# Changing a minibinder against GDP-mannose pyrophosphatase

The target is a GDP-mannose pyrophosphatase from Verrucomicrobiota, possibly a single domain of it. Its site spans a helical stretch, neighbouring strands and several loops, mixing charged side chains, hydrophobic patches and exposed backbone.

Target sequence: MSEGGKDLQTSEGKQDACPTFPLVHEQPHPGWQTVKDERVFDNPHISVDRVEVTTPNRQEKPVPWMVVKRKAAVAIAPITAEGQLVMIHQERIPVAEECLEFPAGQIDCPVPEVTCDLVTETALRELAEETGYGLAPGGTLEPLGWFFPSQGFTDEHVYLFKAEPVCVVSHPSPDGSEHISPVRLVSAGELRRMIAANEITTALTLALYARMAAKGSI

Starting 90-residue binder: SLAREYAKQLAELVKDIIKRFEEAKDEKERNRFYGIAKIYLQLYVKAYAKDSEKFQKLLERFKEAKKAPKKERLELLRELKRLLEERLSS

Predicted complex (target, then binder):
């Protein structure tokens, strides 16, 4: 997080600019030090490091850990002018399920190279590619922060967005390796019912709902 | 017919993008709206304009001009709107 956002208030041609949002890799971590980092497995999809880290409460003996290293990601809650949520069905191989989810995708660069512009561009591109929806006239992409989907074993983080209003801008055009069913339009009330009934089971979709509900924007 | 329907829809979206680009208060907002137009052009080319030299050249100019002056980026946005509108008559 930035130190109160004072630089965003300067008048260097950026008055009333849409705020930048904090980037995970730019946050300070006082008392945390990686003292050893060894890559023990690597392929195009998964990298695993054995690390040794001193922490604020364990400064004397570094803590060993196995970390799955992942690119950052985006997840987007798209809302039409009529208040409908644009969702997709996604086949999830590791759990052998087809899940109803908000659109999401990886940011295609190493984490230290991630910028706010790249995150924003990725969110809009993934939204359009997976659903065929994009920002309607007057539409905005609102940053909702980030979350850690599984912080016990991976350093993956996901930036969350609300896109509202959205409209159809093309047909969906995912790459040939994904199976994505036609979009499903879901009311906020129906989504809330499905969450309560354990019909929504994946982390990024629950996190988007929770963040929007807490902000009073769903 | 889908190519024409989406060209019509995108022309209206690009009209809004041009307005918001011109009214933007800083470079961050301008870059956002320029980037949105580039994304929509990229998708339109992939789906409906693979064989169009005009659209292919325009997409390359959009990629090259990411850091160009405001005036040049605005001219590209206006050219995109014109090409989409030409598509409506063909």
């Amino acid at each position: 997080m930035s130190e109160g956002g004072k630089d965003l208030q300067t008048s260097e041609g950026k008055q009333d600019a849409c705020p930048t949002f904090p980037l995970v890799h730019e946050q300070p971590h006082p008392g945390w030090q990686t003292v050893k980092d060894e890559r023990v497995f690597d392929n195009p999809h998964i990298s695993v490091d054995r690390v040794e880290v001193t922490t604020p409460n364990r400064q004397e003996k570094p803590v060993p850990w196995m970390v799955v290293k992942r690119k950052a990601a985006v997840a987007i809650a798209p809302i039409t002018a009529e208040g409908q949520l644009v969702m997709i069905h996604q086949e999830r191989i590791p759990v052998a399920e087809e899940c109803l989810e908000f659109p999401a995708g990886q940011i295609d660069c190493p984490v230290p190279e991630v910028t706010c512009d790249l995150v924003t561009e990725t969110a809009l591109r993934e939204l359009a590619e997976e659903t065929g929806y994009g920002l309607a006239p007057g539409g905005t992409l609102e940053p909702l922060g980030w979350f850690f989907p599984s912080q016990g074993f991976t350093d993956e983080h996901v930036y969350l967005f609300k896109a509202e209003p959205v409209c159809v801008v093309s047909h969906p055009s995912p790459d040939g390796s994904e199976h994505i069913s036609p979009v499903r339009l879901v009311s906020a009330g129906e989504l809330r019912r499905m969450i309560a009934a354990n019909e929504i089971t994946t982390a990024l979709t629950l996190a988007l709902y929770a963040r929007m509900a807490a902000k009073g924007s769903i | 017919s889908l190519a024409r329907e989406y060209a019509k829809q995108l022309a209206e979206l690009v009209k809004d993008i041009i307005k918001r680009f011109e009214e933007a208060k800083d470079e961050k907002e301008r870059n956002r709206f320029y980037g949105i137009a580039k994304i929509y052009l990229q998708l339109y080319v992939k789906a409906y304009a693979k064989d169009s030299e005009k659209f292919q050249k325009l997409l390359e100019r959009f990629k090259e001009a990411k850091k160009a002056p405001k005036k040049e980026r605005l001219e590209l946005l206006r050219e995109l709107k014109r090409l989409l509108e030409e598509r409506l008559s063909s």

All structures are models, and every reported effect on binding comes from computation rather than experiment. Each mutant is built on the running best and compared with it. Residues are the binder's unless marked as the target's.

## Leu10 to Gln, Asp16 to Tyr, Ile39 to Arg

Q: What do these changes in helices 1 and 2 do?

A: Predicted binding is much weaker, with no reliable pose. Ile39 originally rests against target Glu121, Leu124 and Arg125, where a new arginine might be repelled by Arg125. Tyr16 also replaces a hydrogen-bond partner of target Gly138.

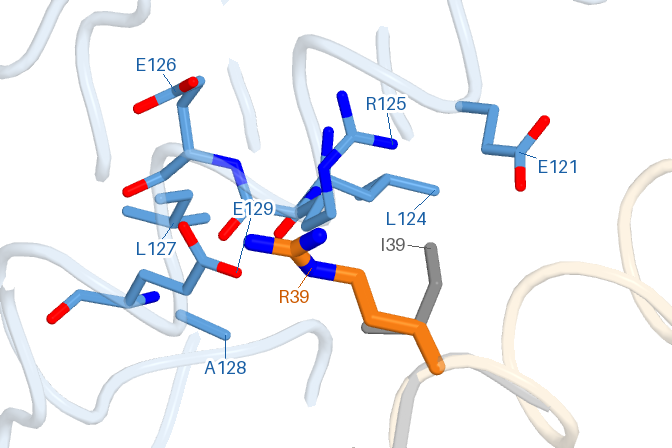
Ile39 to Arg near target Glu121, Leu124 and Arg125, with the old side chain gray, the new one orange and the target blue. The close-ups each come from a single predicted structure, whose polar contacts are dashed; the text counts only contacts that most of the models share.

## Tyr6 to His, Lys25 to Glu, Lys38 to Ser, Lys66 to Arg

Q: How do two helix changes and two loop changes fare?

A: The mutant scores below the running best, and its placement is uncertain. Histidine offers less surface than Tyr6 to target Val168, Val169 and Ser170, and serine cannot keep Lys38's salt bridge to target Glu121. The loop lysines make little or no contact.

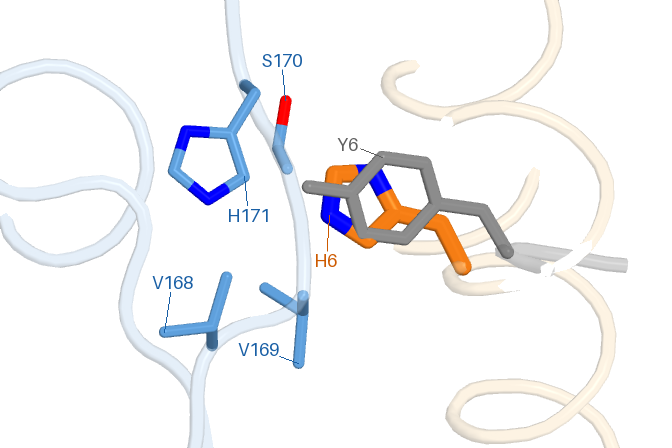
Tyr6 to His beside target Val168 through His171.

## Asp26 to Gln, Lys28 to Glu, Ile39 to Lys, Tyr40 to Lys

Q: What follows from changing helix 2 and the loop before it?

A: Predicted affinity decreases sharply, and no convincing pose emerges. Tyr40 normally lies on target Gly134 and Val169 and hydrogen-bonds to the backbone of target Leu135. Lysines at 39 and 40 probably suit their partly hydrophobic surroundings poorly.

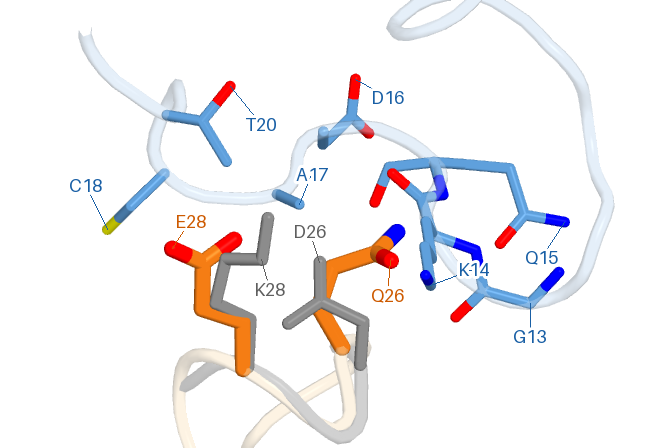
Lys28 to Glu and Asp26 to Gln near target Asp16, Cys18 and Thr20.

## Leu13 to Ile, Arg20 to His

Q: What does this pair in helix 1 do?

A: It is predicted to impair binding severely, leaving the pose unresolved. Leu13 sits among target Ala136, Pro137, Cys167 and Val169. Arg20 hydrogen-bonds to the backbone of target Gly139, which the shorter histidine may not reach.

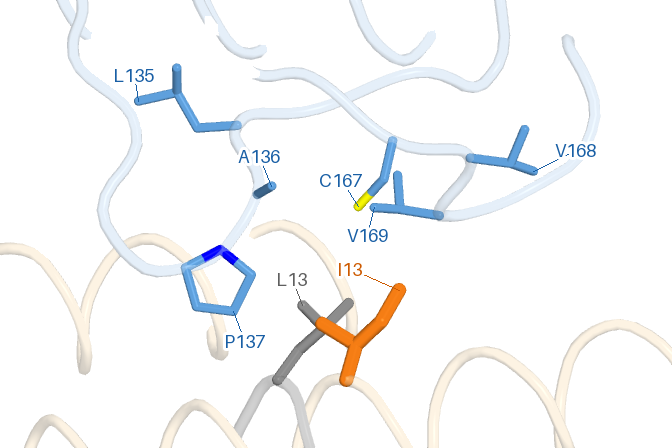
Leu13 to Ile near target Ala136, Pro137, Cys167 and Val169.

## Asp16 to Glu, Ile39 to Leu, Tyr40 to His

Q: How do these chemically related replacements compare?

A: They score far below the running best, without a trustworthy pose. Glutamate's extra length could disturb the hydrogen bond to target Gly138, and histidine may fall short of target Leu135. Similar chemistry need not preserve geometry.

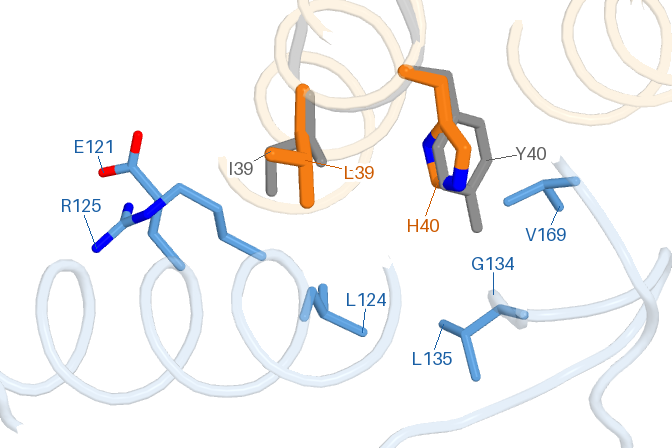
Ile39 to Leu and Tyr40 to His near target Leu124, Gly134 and Leu135.

## Lys28 to Asp, Ile39 to Val

Q: What happens with two shorter side chains in helix 2?

A: Predicted binding is much stronger, and this mutant becomes the running best. Val39 keeps isoleucine's contacts with target Glu121, Leu124 and Arg125, while Asp28 only grazes target Thr20, which lysine lay against. The pose shifts, and Arg32 now engages target Cys18, Thr20, Asp117 and Thr120. The smaller residues may let the helix settle differently, but neither is tested alone.

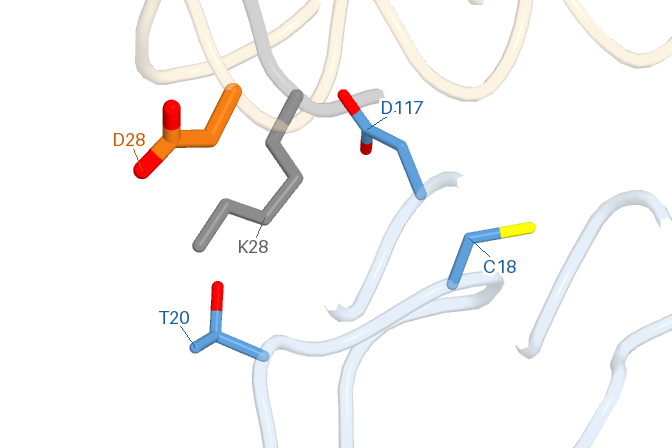
Lys28 to Asp near target Cys18, Thr20 and Asp117.

## Gln9 to Glu, Arg20 to Gly

Q: How does helix 1 respond to these changes?

A: They are predicted to be strongly deleterious, and the pose is indeterminate. Gln9 only brushes target Val168, but Arg20 contacts target Gly138 and Gly139. Glycine removes that side chain and may also loosen the helix.

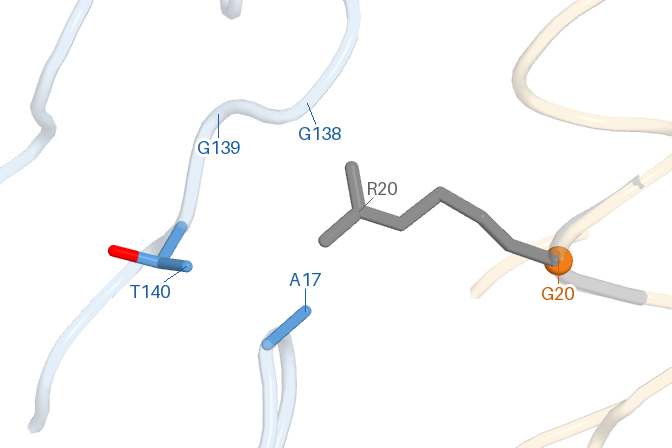
Arg20 to Gly near target Ala17, Gly138 and Gly139.

## Asp16 to Leu, Arg32 to Gln, Phe33 to Leu, Tyr48 to Asp

Q: What comes of these changes along helices 1 and 2?

A: Predicted affinity decreases. Arg32's salt bridge to target Asp117 disappears, as do the hydrogen bonds from Asp16 and Tyr48 to the backbone of target Gly138 and His171. In a shifted pose, Gln32 meets target Leu135 and Leu33 meets target Pro137, apparently too little compensation.

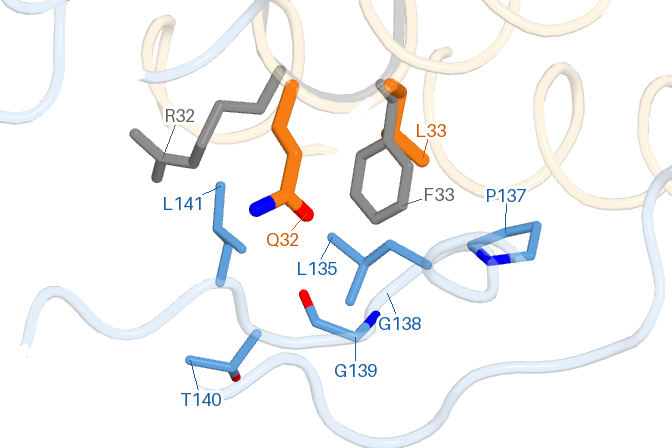
Arg32 to Gln and Phe33 to Leu near target Leu135 and Pro137.

## Lys25 to Gln, Gly35 to Tyr

Q: What do a neutral loop residue and a ring in helix 2 bring?

A: Predicted binding is far weaker. Tyr35 gains contacts with target Ala17, Cys18 and Pro19 and hydrogen-bonds to target Asp117. However, the binder moves, losing the salt bridges from Lys25 to target Asp16 and from Lys38 to target Glu121, plus Tyr6's packing on target Val168 and Val169. Local gains seem to cost more elsewhere.

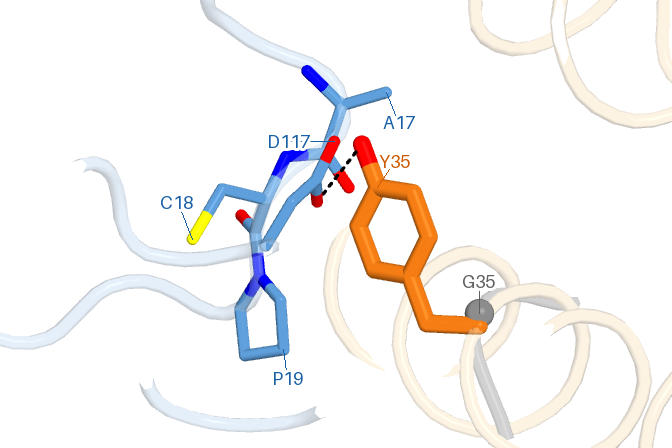
Gly35 to Tyr beside target Ala17, Cys18, Pro19 and Asp117.

## Tyr6 to Asn, Gln9 to Asn, Lys38 to Met

Q: How do two asparagines in helix 1 and a methionine in helix 2 fare?

A: The mutant scores far below the running best. Asn6 hydrogen-bonds to the backbone of target His171 but lacks tyrosine's broad packing from target Val168 to His171. Asn9 finds no steady partner, and uncharged Met38 gives up the salt bridge to target Glu121.

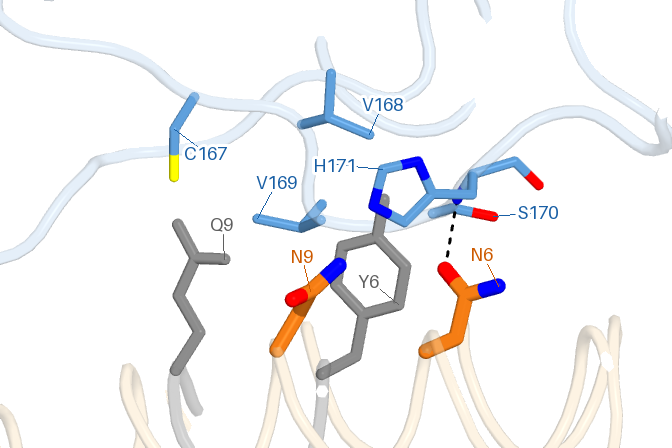
Tyr6 to Asn and Gln9 to Asn along target Cys167 through His171.

## Asp16 to His, Asp28 to Trp, Arg32 to Phe, Lys38 to Asn

Q: What happens when these charged helix residues are replaced?

A: Predicted affinity falls steeply, with no dependable pose. Phe32 and Asn38 cannot form salt bridges with target Asp117 and Glu121, a plausible cost on this acidic surface.

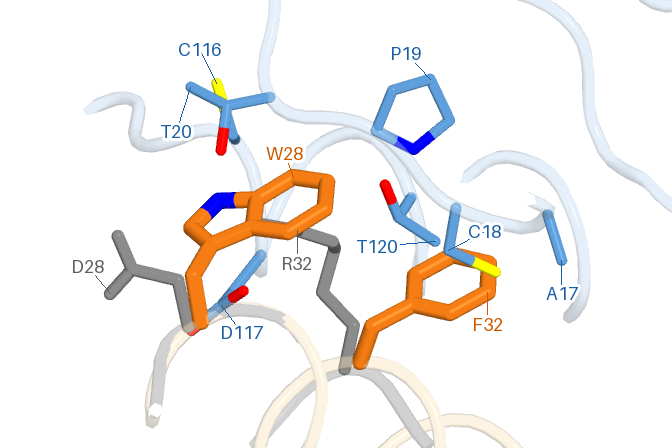
Arg32 to Phe and Asp28 to Trp near target Cys18, Thr20 and Asp117.

## Asp16 to Leu, Arg32 to Lys, Tyr48 to Trp

Q: What does this trio in helices 1 and 2 do?

A: It is predicted to impair binding greatly, and the placement is doubtful. Lysine keeps the charge but lacks arginine's branched head, so it may not hold target Cys18, Thr20 and Asp117 together. The other changes put the hydrogen bonds to target Gly138 and His171 at risk.

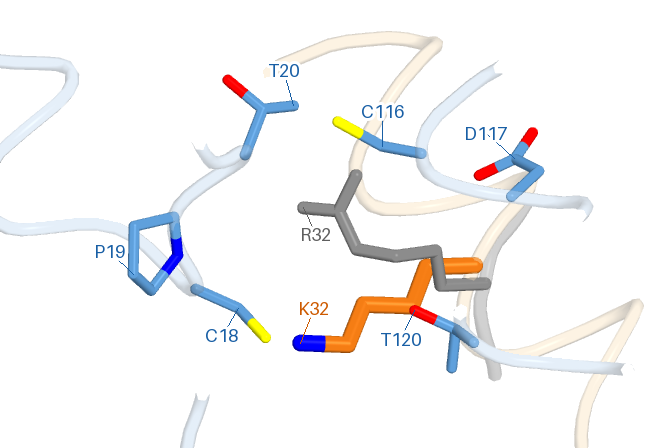
Arg32 to Lys near target Cys18, Thr20 and Asp117.

## Leu13 to Ile, Arg32 to Trp, Phe33 to Arg, Leu43 to Met

Q: What if the ring and the charge trade places in helix 2, alongside two hydrophobic swaps?

A: Predicted binding is weaker. Trp32 spreads over target Cys18, Pro19, Thr120, Leu124 and Leu141 but forfeits the salt bridge, while Arg33 bonds to the backbone of target Asp16. Ile13 and Met43 keep their predecessors' partners. Arg20 loses target Gly138 and Gly139, so the added packing may not repay the polar losses.

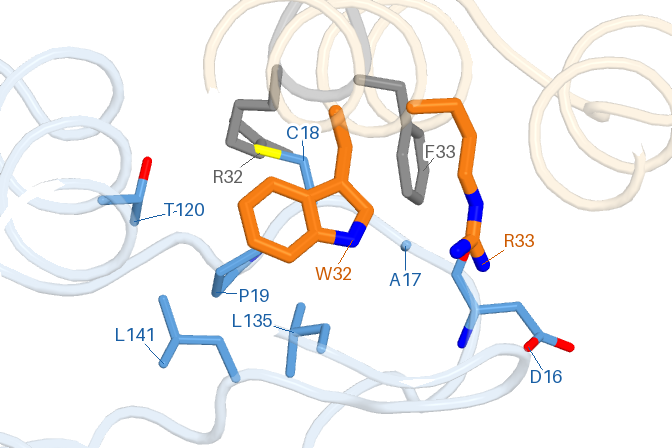
Arg32 to Trp and Phe33 to Arg near target Asp16, Cys18 and Thr120.

## Gln9 to Phe, Arg20 to Lys, Asp28 to Lys, Leu43 to Phe

Q: What do two rings and two lysines in helices 1 and 2 do?

A: They are predicted to be highly deleterious, and no pose is credible. Phe43 might crowd target Ala128, where leucine rests, and Lys20 may not reproduce arginine's bond to target Gly139. The effect of restoring Lys28 cannot be separated from these.

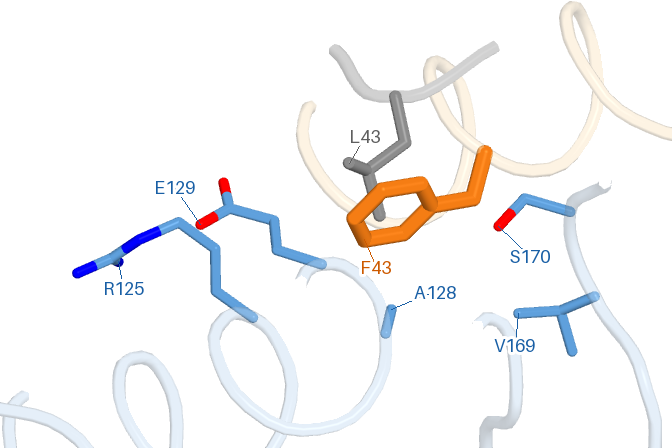
Leu43 to Phe near target Arg125, Ala128 and Glu129.

## Gln9 to Asn, Leu10 to Met, Gln42 to Glu, Leu80 to Phe

Q: How do these changes in helices 1, 2 and 4 compare?

A: Predicted affinity increases, and all are carried forward. Glu42 forms a salt bridge with target Arg125, where glutamine had no steady contact. Asn9 hydrogen-bonds to the backbone of target Val168, which it did not do alongside Asn6 and Met38, so context appears to matter. Met10 grazes target Val169, and Phe80 stays clear of the interface.

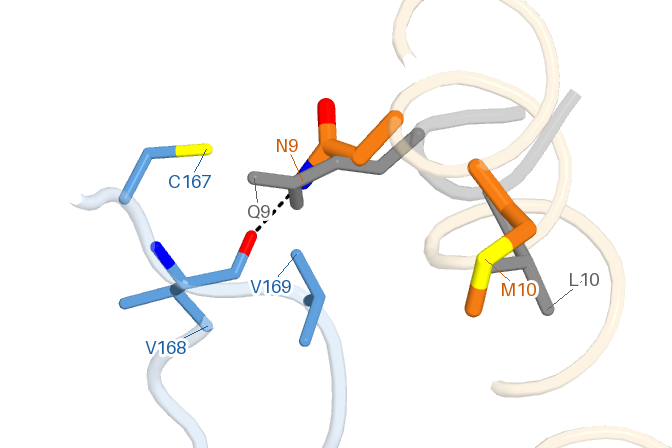
Gln9 to Asn and Leu10 to Met near target Cys167, Val168 and Val169.

## Ile36 to Met, Lys38 to Glu, Val39 to Ala, Tyr40 to Val

Q: What follows from reworking the middle of helix 2?

A: Predicted binding is much weaker, and the pose cannot be trusted. Ala39 offers less surface to target Leu124, and Val40 cannot make tyrosine's hydrogen bond to target Leu135. Glu38 may also repel target Glu121.

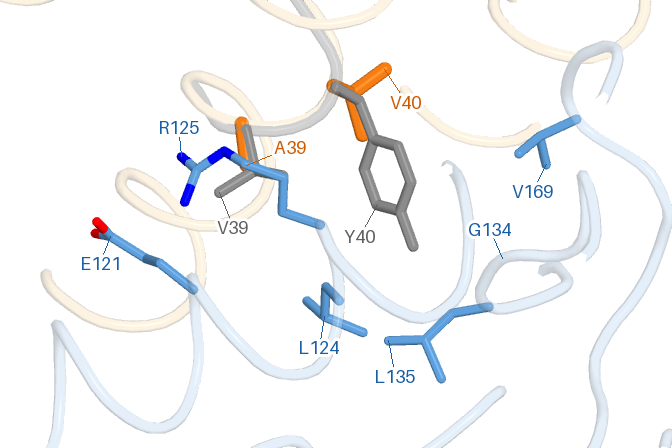
Val39 to Ala and Tyr40 to Val near target Leu124, Gly134 and Leu135.

## Leu13 to Val, Phe33 to Tyr, Tyr44 to Phe

Q: What do a smaller residue in helix 1 and two ring swaps in helix 2 achieve?

A: They are predicted to improve binding, giving a new running best. Tyr33 keeps phenylalanine's packing on target Ala17 and adds hydrogen bonds to that residue's backbone and to target Asp16, a plausible source of the gain. Val13 only skims target Leu135 and its neighbours, while Met10 settles onto target Val169. Position 44 has no steady contact before or after.

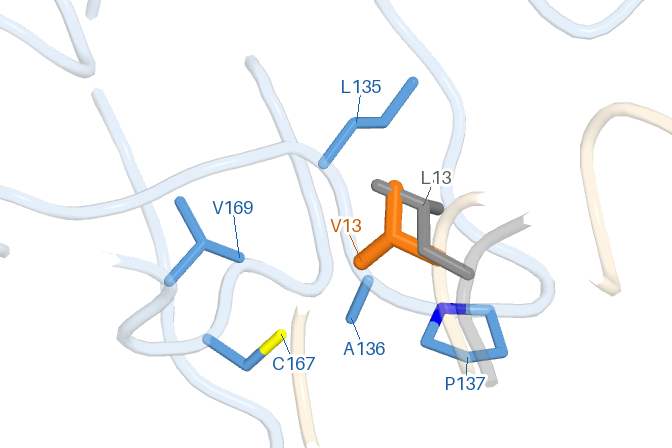
Leu13 to Val near target Leu135, Pro137 and Val169.

## Asp26 to Gln, Arg32 to His, Val39 to Ser, Ala47 to Leu

Q: How do these changes in and just before helix 2 fare?

A: The mutant scores far below the running best and has no secure pose. Mostly uncharged histidine is unlikely to keep Arg32's salt bridges to target Asp16 and Asp117, and serine offers less packing against target Glu121 and Arg125.

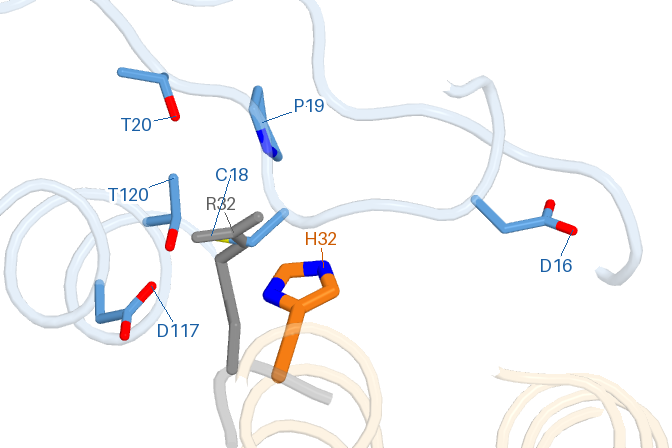
Arg32 to His near target Asp16, Cys18 and Asp117.

## The resulting design

The overall best is the mutant that adds Val13, Tyr33 and Phe44, keeping Asp28, Val39, Asn9, Met10, Glu42 and Phe80 from earlier. Its predicted binding is far stronger than the starting binder's, and its interface is modelled with confidence.

Final sequence: SLAREYAKNMAEVVKDIIKRFEEAKDEDERNRYYGIAKVYLELFVKAYAKDSEKFQKLLERFKEAKKAPKKERLELLREFKRLLEERLSS

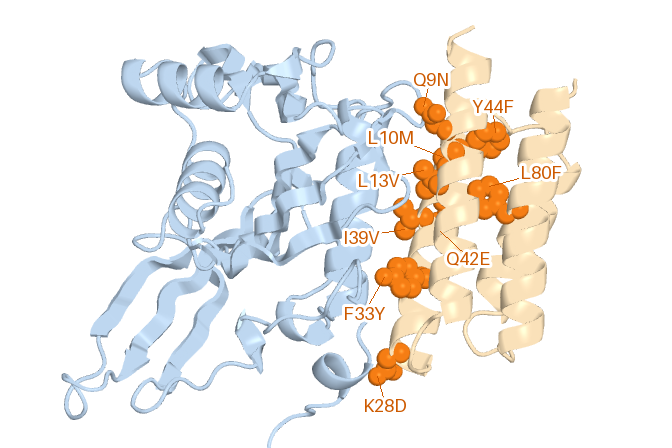
The final complex, with the target pale blue, the binder pale orange and side chains that differ from the start as orange spheres.

## What this target wants

Changes always come in groups, so preferences at single positions are inferences. On helix 1, the predictions favor Tyr6 and Met10 against the target surface around Val169, with Asn9, Asp16 and Arg20 hydrogen-bonding to the backbone of target Val168, Gly138 and Gly139.

On helix 2, they favor Arg32 pairing with target Asp16 and Asp117, and Glu42 with target Arg125. Ile36, Val39 and Leu43 supply aliphatic packing along the target helix. Tyrosines at 33, 40 and 48 combine packing with hydrogen bonds to target Ala17, Leu135 and His171.

The predictions argue against replacing Asp16, Arg20, Arg32 or Tyr40, even with similar residues. They also disfavor shrinking Tyr6, adding bulk at 35, and placing charged or very small side chains at 39. Every mutant that replaces Lys38 scores lower, although its salt bridge is not among the final contacts.